The starting design was a 119-residue nanobody (VHH) modelled against glutaredoxin, a small redox protein, from Brucella.

Target sequence: MTHTSTPHILIYTTPTCPDCHALKRWLSEQGLSYEERDLSEPEIAEEAKARTGVRVAPITIVGSEIFYGTFVRQKPGLLKALGLNDGL

Starting nanobody: EVQLVESGGGLVQPGGSLTLSCAASGSTSSIGNFAWYRQAPGKKRELVAGIYGDGTTYYMDSVKGRFTISRDNAKNSVYLQMNSLRAEDTAVYYCAALVDLPDRYRLYWGQGTLVTVSS

The predicted pose of the binder on its target:
């Protein structure tokens, strides 16, 4: 796709995180693919801190934008970053 | 908005040393972290080293003991001292600044500076 491609999405999650589950469900409902890394692994937690400044799940990276906090808090910015925002 | 300008790249022999510099300008009070990334031909851009606002640091395993990141907050600058350079360190090196926004962080990137390690 030449001009409508979706940016690469990387998420940091933990297995027991309700907001992480909500985020993944929402991404899947949008038909969006994502790379997932498990923050419960110590090396991944250090990587996340170095890369994003945050080590508390969920963390969503879309291009140069890094979103953190609850899924509800992240969603408005994610809509804009992913081109799903119909003027919101 | 933040602008980043790298300098110090060049051609160096294996075992040699090089210091990269990155100067930030613009809205620099919101910069929390600086980092250096690199991208070799045909490879993904990878995190090399990071330095947090409190001065703590991160290094990828392959550069530990050889590379040192430092920052000068008064000059809004970050440096990468690269020692014991190897051919596999050849890449375009990018300075990045992590900026704190109300509901997200944003990475700003420099233009890149080429480091070539070759005899």
């Amino acid at each position: 796709m030449t001009h409508t491609s979706t940016p690469h999405i990387l998420i940091y999650t933990t297995p027991t995180c309700p907001d992480c589950h909500a985020l993944k469900r929402w991404l899947s409902e949008q038909g969006l693919s994502y790379e997932e890394r498990d923050l419960s692994e110590p090396e991944i937690a250090e990587e996340a801190k170095a890369r994003t400044g945050v080590r508390v799940a969920p963390i969503t990276i879309v291009g140069s934008e890094i979103f953190y906090g609850t899924f509800v808090r992240q969603k408005p910015g994610l809509l804009k970053a992913l081109g799903l925002n119909d003027g919101l | 908005e933040v602008q980043l300008v790298e300098s110090g790249g060049g051609l160096v022999q294996p075992g040699g040393s090089l210091t990269l510099s990155c100067a930030a300008s613009g809205s620099t009070s919101s910069i929390g972290n600086f980092a250096w990334y690199r991208q070799a031909p045909g490879k993904k851009r990878e995190l090399v080293a990071g330095i947090y606002g409190d001065g703590t640091t991160y290094y990828m395993d392959s550069v530990k003991g050889r590379f040192t990141i430092s920052r000068d907050n008064a000059k809004n600058s970050v440096y990468l001292q690269m020692n014991s350079l190897r051919a596999e360190d050849t890449a375009v090196y990018y300075c990045a600044a992590l900026v704190d926004l109300p509901d997200r962080y944003r990475l700003y990137w420099g233009q890149g500076t080429l480091v070539t390690v070759s005899s």

Residues are numbered sequentially along each chain, not by an antibody scheme. The structures and binding effects described here are plausible, but all were computed and none was measured.

The nanobody covered a target helix and a neighbouring strand. Its CDR3 loop lay along the strand, pairing backbones with target Ser64 and Ile66, while binder Arg104 and Arg106 formed salt bridges with target Glu65. On the helix, target Ala50 was covered by framework Leu47 and by Tyr52 and Tyr58 of CDR2. Binder Leu98 rested against target Thr52, and framework Trp109 hydrogen-bonded to target Ser64.

## Candidate 1: L107A

The first candidate shortened a CDR3 leucine with L107A and was predicted to bind more weakly than the start. Binder Leu107 had made a backbone hydrogen bond with target Ser64, whereas the alanine version could not be placed reliably on the target. Alanine has the same backbone groups, so that bond did not explain the result. The start remained the running best.

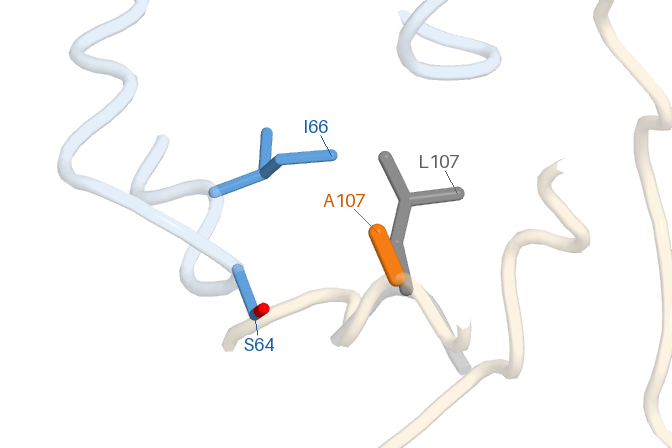
The L107A change near target Ser64 and Ile66, with the old side chain in gray, the new one in orange and target residues in blue. These views use one predicted model apiece and draw its polar contacts as dashes; the description keeps to bonds found in a majority of the models.

## Candidate 2: L107Y

A larger residue at the same position, L107Y, was also predicted to bind worse than the start. No dependable binding arrangement emerged, leaving the fate of the backbone bond to target Ser64 unknown. A rigid aromatic ring may have been hard to accommodate there, and the change was dropped.

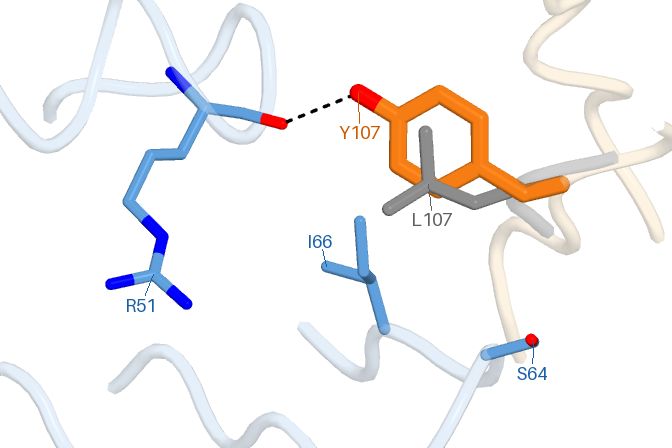
L107Y beside target Arg51, Ser64 and Ile66.

## Candidate 3: R104Y and R106K

Combining R104Y and R106K in CDR3 gave what was expected to be a weaker binder. Both arginines had paired with the negative charge of target Glu65, and Arg104 had also leaned on target Phe67. The candidate's position on the target was uncertain. Tyrosine removes a positive charge while lysine keeps one, so poorer charge pairing was a possible cause, but this comparison could not separate the changes. Neither was kept.

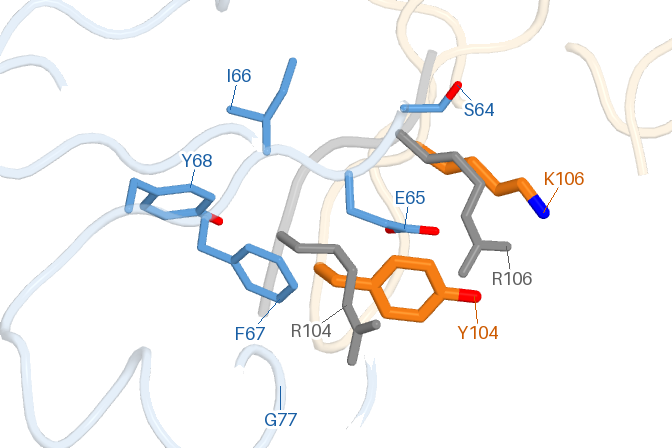
R104Y and R106K laid onto the earlier design's pose, with target residues including Glu65 and Phe67.

## Candidate 4: D100L and Y105F

With D100L and Y105F, both in CDR3, the nanobody was predicted to bind worse than the start. Binder Asp100 had only grazed target Tyr68. Binder Tyr105 had been more involved, lying against target Val54, Ile66 and Tyr68 and pairing its backbone with Ile66.

The changes removed a charge and a hydroxyl, making the loop more hydrophobic, and the model no longer settled on a clear complex. Neither change could be blamed individually, and the start stayed in place.

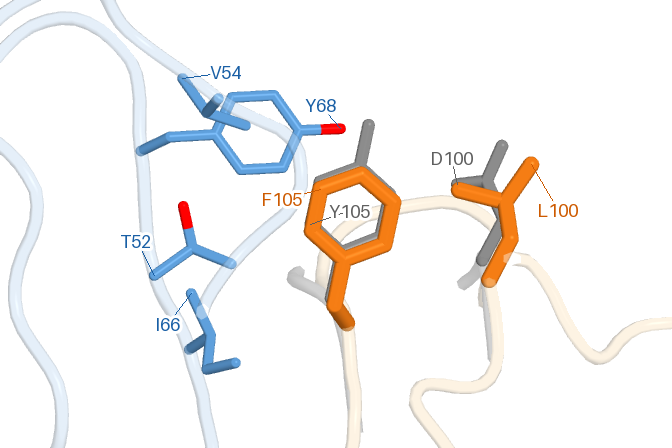
D100L and Y105F with target Thr52, Val54, Ile66 and Tyr68.

## Candidate 5: Y105I

The single change Y105I was predicted to bind far more tightly than the start. Binder Ile105 kept the backbone hydrogen bond with target Ile66 and still pressed against Ile66 and Tyr68, although the tyrosine's contact with target Val54 was gone.

The gain therefore came without any new partner at this position. Isoleucine branches at its beta carbon and favors an extended backbone, so it may have steadied the pairing with the target strand while fitting its hydrophobic surface more neatly. This candidate became the running best.

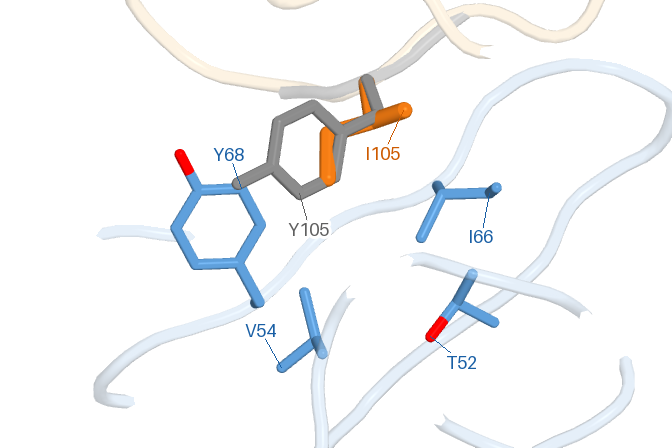
Y105I among target Thr52, Val54, Ile66 and Tyr68.

## Candidate 6: I105L

Exchanging that isoleucine for its isomer, I105L, produced a candidate predicted to bind more weakly than the running best. Leucine made the same backbone bond to target Ile66 and touched the same side chains, Ile66 and Tyr68, so the contacts alone did not explain the loss. Leucine branches one carbon farther out, which suggested that shape or backbone preference mattered beyond hydrophobicity. Ile105 stayed.

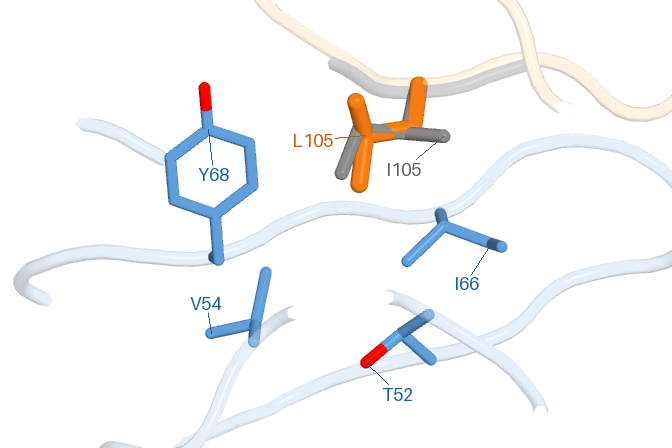
I105L facing target Thr52, Val54, Ile66 and Tyr68.

## Candidate 7: Y52F

In CDR2, Y52F left predicted binding about the same. Phenylalanine lay against Lys49 and Ala50 of the target helix just as tyrosine had, suggesting that the hydroxyl contributed little. The running best kept Tyr52.

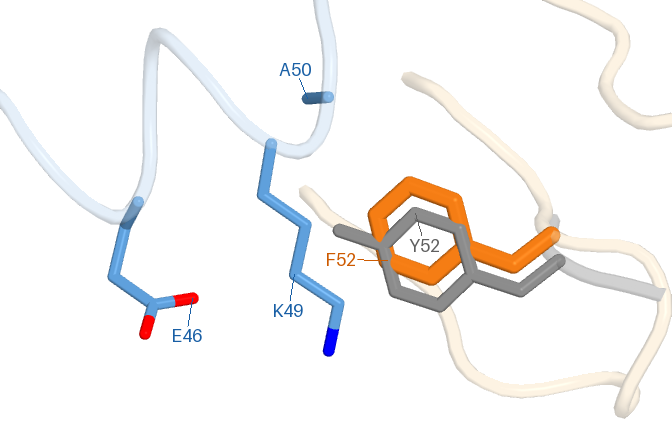
Y52F next to target Glu46, Lys49 and Ala50.

## Candidate 8: R106K

Tried alone, R106K was predicted to bind about as well as the running best. Lysine preserved the salt bridge to target Glu65, so either positive side chain seemed to serve at this CDR3 position. Elsewhere, framework Asp61 came close to target Glu43, a potentially unfavorable meeting of negative charges.

The change was not carried forward. It did cast suspicion on R104Y in the earlier pair, although that pair had been tested with tyrosine at binder position 105.

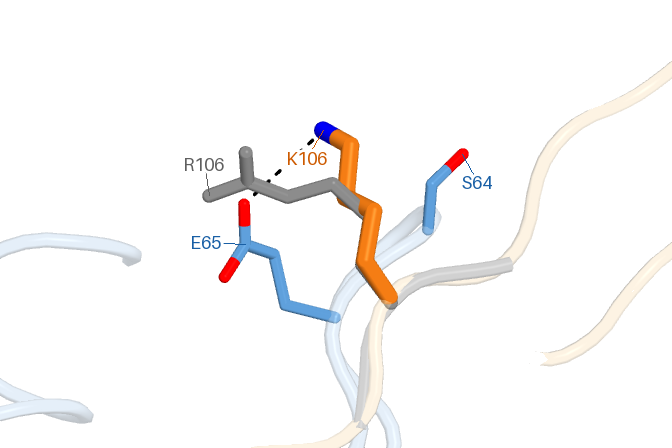
R106K with target Ser64 and Glu65.

## Candidate 9: Y58N

The CDR2 change Y58N was expected to make a weaker binder. In the running best, Tyr58 lay across target Glu46 and Ala50. Asparagine still touched Ala50 but traded the packing on Glu46 for a hydrogen bond. A polar bond that competes with water may have been poor compensation for a broad ring against the helix, and Tyr58 was retained.

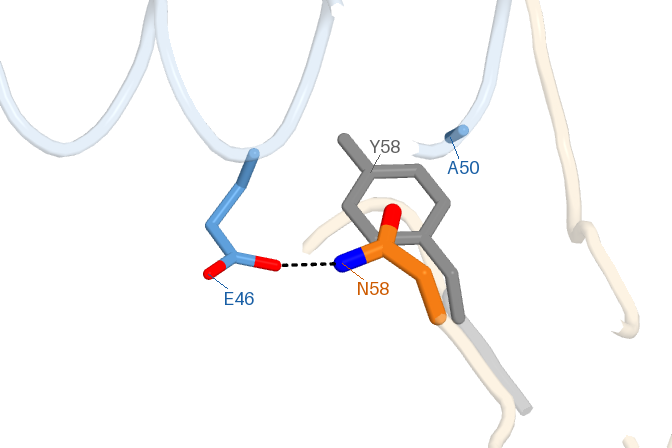
Y58N alongside target Glu46 and Ala50.

## Candidate 10: R104E and I105L

A candidate carrying R104E and I105L was predicted to bind far worse than the running best. Binder Arg104 had engaged target Glu65 and Phe67, and Ile105 had held on to target Ile66 and Tyr68. With both replaced, no reliable placement was found.

I105L alone had already been unfavorable, but less so. The further loss plausibly came from replacing a salt bridge with repulsion between the new glutamate and target Glu65. Both changes were discarded.

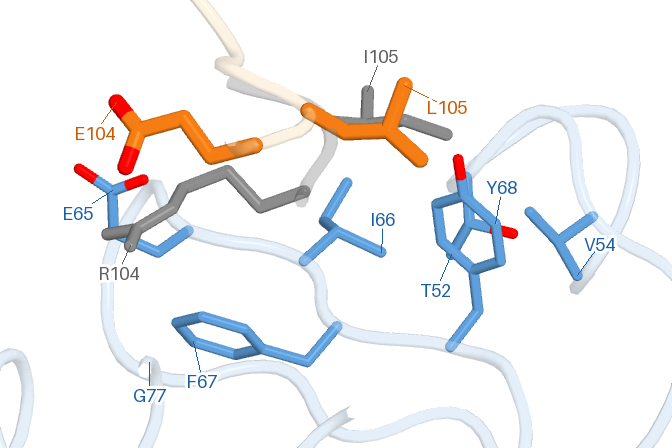
R104E and I105L laid onto the earlier design's pose, with target residues including Glu65, Ile66, Phe67 and Tyr68.

## Candidate 11: I105S

Introducing a small polar residue with I105S gave a design predicted to bind more weakly. Serine kept the backbone bond and some packing with target Ile66 but lost target Tyr68. Other contacts shifted too: framework Lys44 gained a salt bridge with target Glu35, binder Leu107 reached target Ile66, and framework Leu47 left target Ala50. The additions apparently did not make up for the lost hydrophobic packing, so Ile105 remained.

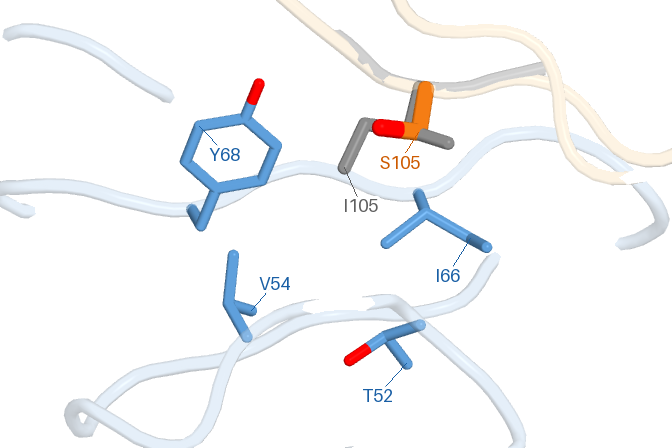
I105S near target Thr52, Val54, Ile66 and Tyr68.

## Candidate 12: D100P and L107A

Together, the CDR3 changes D100P and L107A were predicted to bind better than the running best. Binder position 100 had no lasting contact with the target as either aspartate or proline. Ala107 kept the leucine's backbone pairing and packing with target Ser64, and its backbone made an additional hydrogen bond to that residue.

Proline may have stiffened the loop, and alanine may have let it settle closer. However, L107A alone had been unfavorable in the starting design, so its effect may have depended on the surrounding loop, and neither change could take sole credit. Both joined Y105I in the running best.

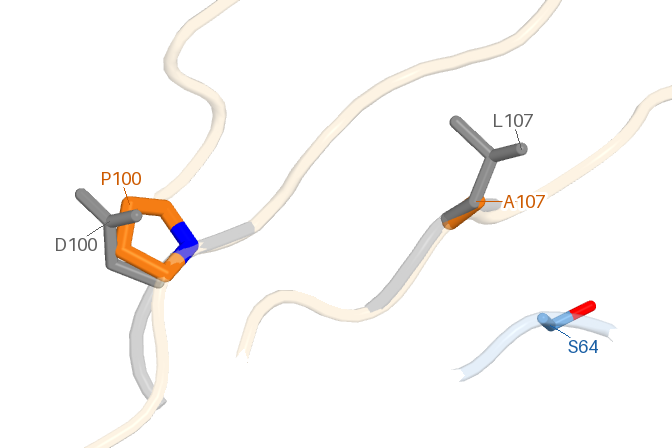
D100P and L107A, shown with target Ser64.

## Candidate 13: T56G

With T56G in CDR2, the nanobody was expected to be a stronger binder. Neither threonine nor glycine touched the target consistently, so direct contacts offered no explanation. Glycine allows backbone angles that threonine resists and might have eased the loop between binder Tyr52 and Tyr58. The change was carried forward.

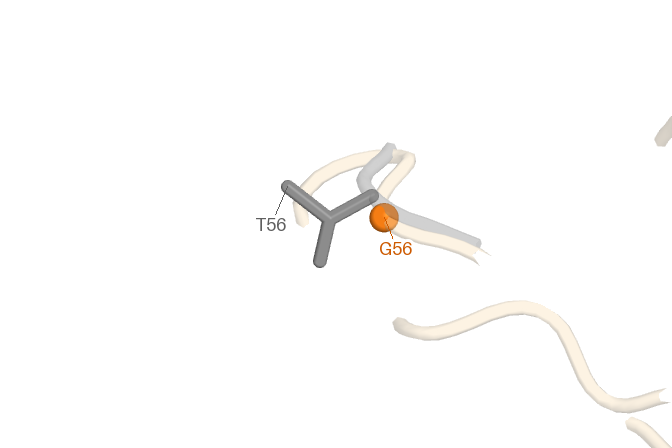
T56G, with no target residue close enough to be drawn.

## Candidate 14: R104W

Placing tryptophan in CDR3 through R104W gave a candidate predicted to bind worse than the running best. The ring kept contact with target Phe67, and it both packed against and hydrogen-bonded to target Glu65, but the salt bridge was gone. As with the tyrosine and glutamate candidates, the result fitted a preference for positive charge here. Arg104 was kept.

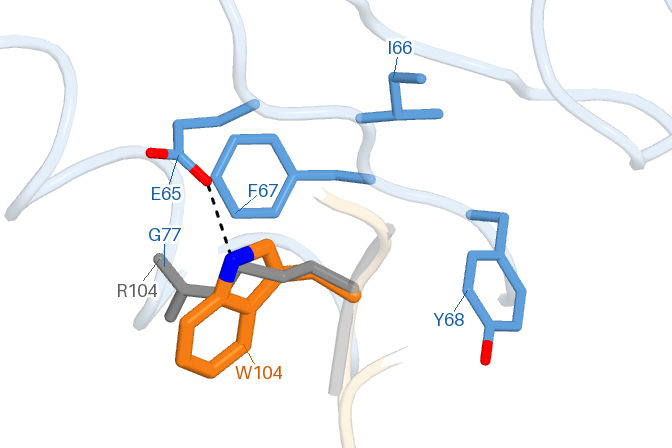
R104W with target Glu65, Ile66, Phe67, Tyr68 and Gly77.

## Candidate 15: Y52E

The CDR2 change Y52E was predicted to bind about as tightly as the running best. Glutamate stayed against target Lys49 and added a salt bridge to it, while target Ala50 lost contact with both this position and framework Leu47. The new charge pairing seemed roughly to offset the lost packing, and the running best was unchanged.

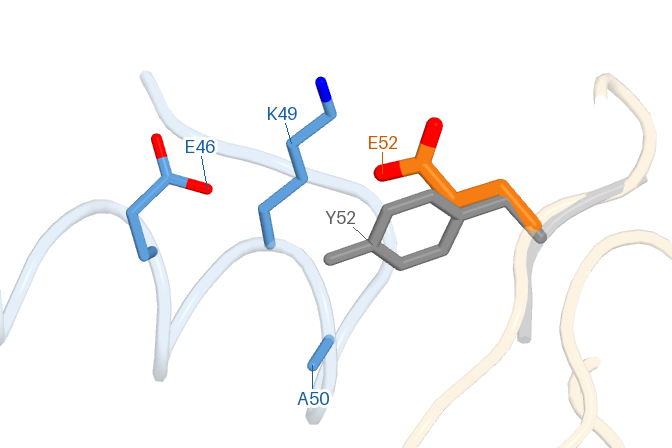
Y52E beside target Glu46, Lys49 and Ala50.

## Candidate 16: L98W

Enlarging a CDR3 leucine with L98W was expected to yield a far weaker binder. Leu98 had rested on target Thr52 at the end of the helix, and the tryptophan version had no well-defined position on the target. The bulky ring probably lacked room there, and the change was rejected.

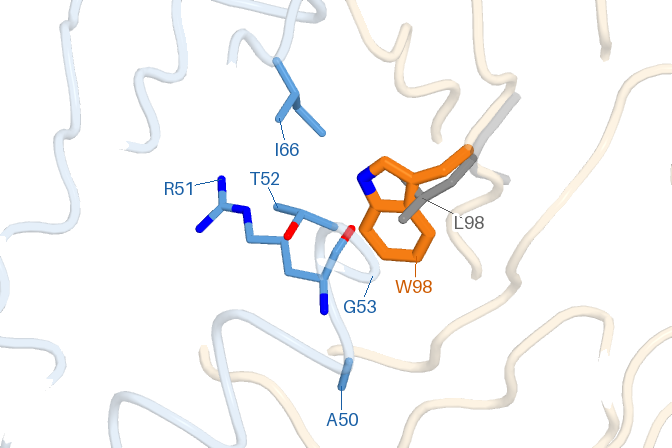
L98W among target Ala50, Arg51, Thr52, Gly53 and Ile66.

## The overall best

The best design was candidate 13, which carried T56G, D100P, Y105I and L107A. It was predicted to bind far more tightly than the start, and its interface was modelled with confidence.

Final nanobody: EVQLVESGGGLVQPGGSLTLSCAASGSTSSIGNFAWYRQAPGKKRELVAGIYGDGGTYYMDSVKGRFTISRDNAKNSVYLQMNSLRAEDTAVYYCAALVPLPDRIRAYWGQGTLVTVSS

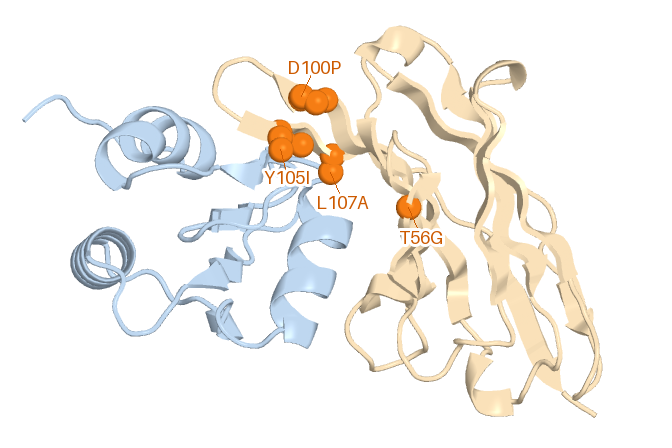
The whole final complex, with the target in pale blue, the binder in pale orange and the side chains that differ from the start as orange spheres.

## What this target wanted

The predictions favored a CDR3 that paired its backbone with target Ile66 and Ser64 through binder positions 105 and 107, supported by Trp109's hydrogen bond to Ser64. Position 105 did best with hydrophobic, beta-branched isoleucine against target Ile66 and Tyr68. Positive charges on either side met target Glu65: arginine at 104, and arginine or lysine at 106.

On the target helix, the favored design covered Ala50 and its neighbours with binder Tyr37, Leu47, Tyr52 and Tyr58, while Leu98 sat on target Thr52. Binder position 58 preferred its aromatic ring to asparagine, whereas 52 tolerated phenylalanine or glutamate. Glycine at 56, and proline at 100 together with alanine at 107, were also favored, perhaps through loop shape.

The predictions argued against removing or reversing the binder's charge at 104, putting tryptophan at 98 or tyrosine at 107, and using tyrosine, leucine or serine in place of isoleucine at 105.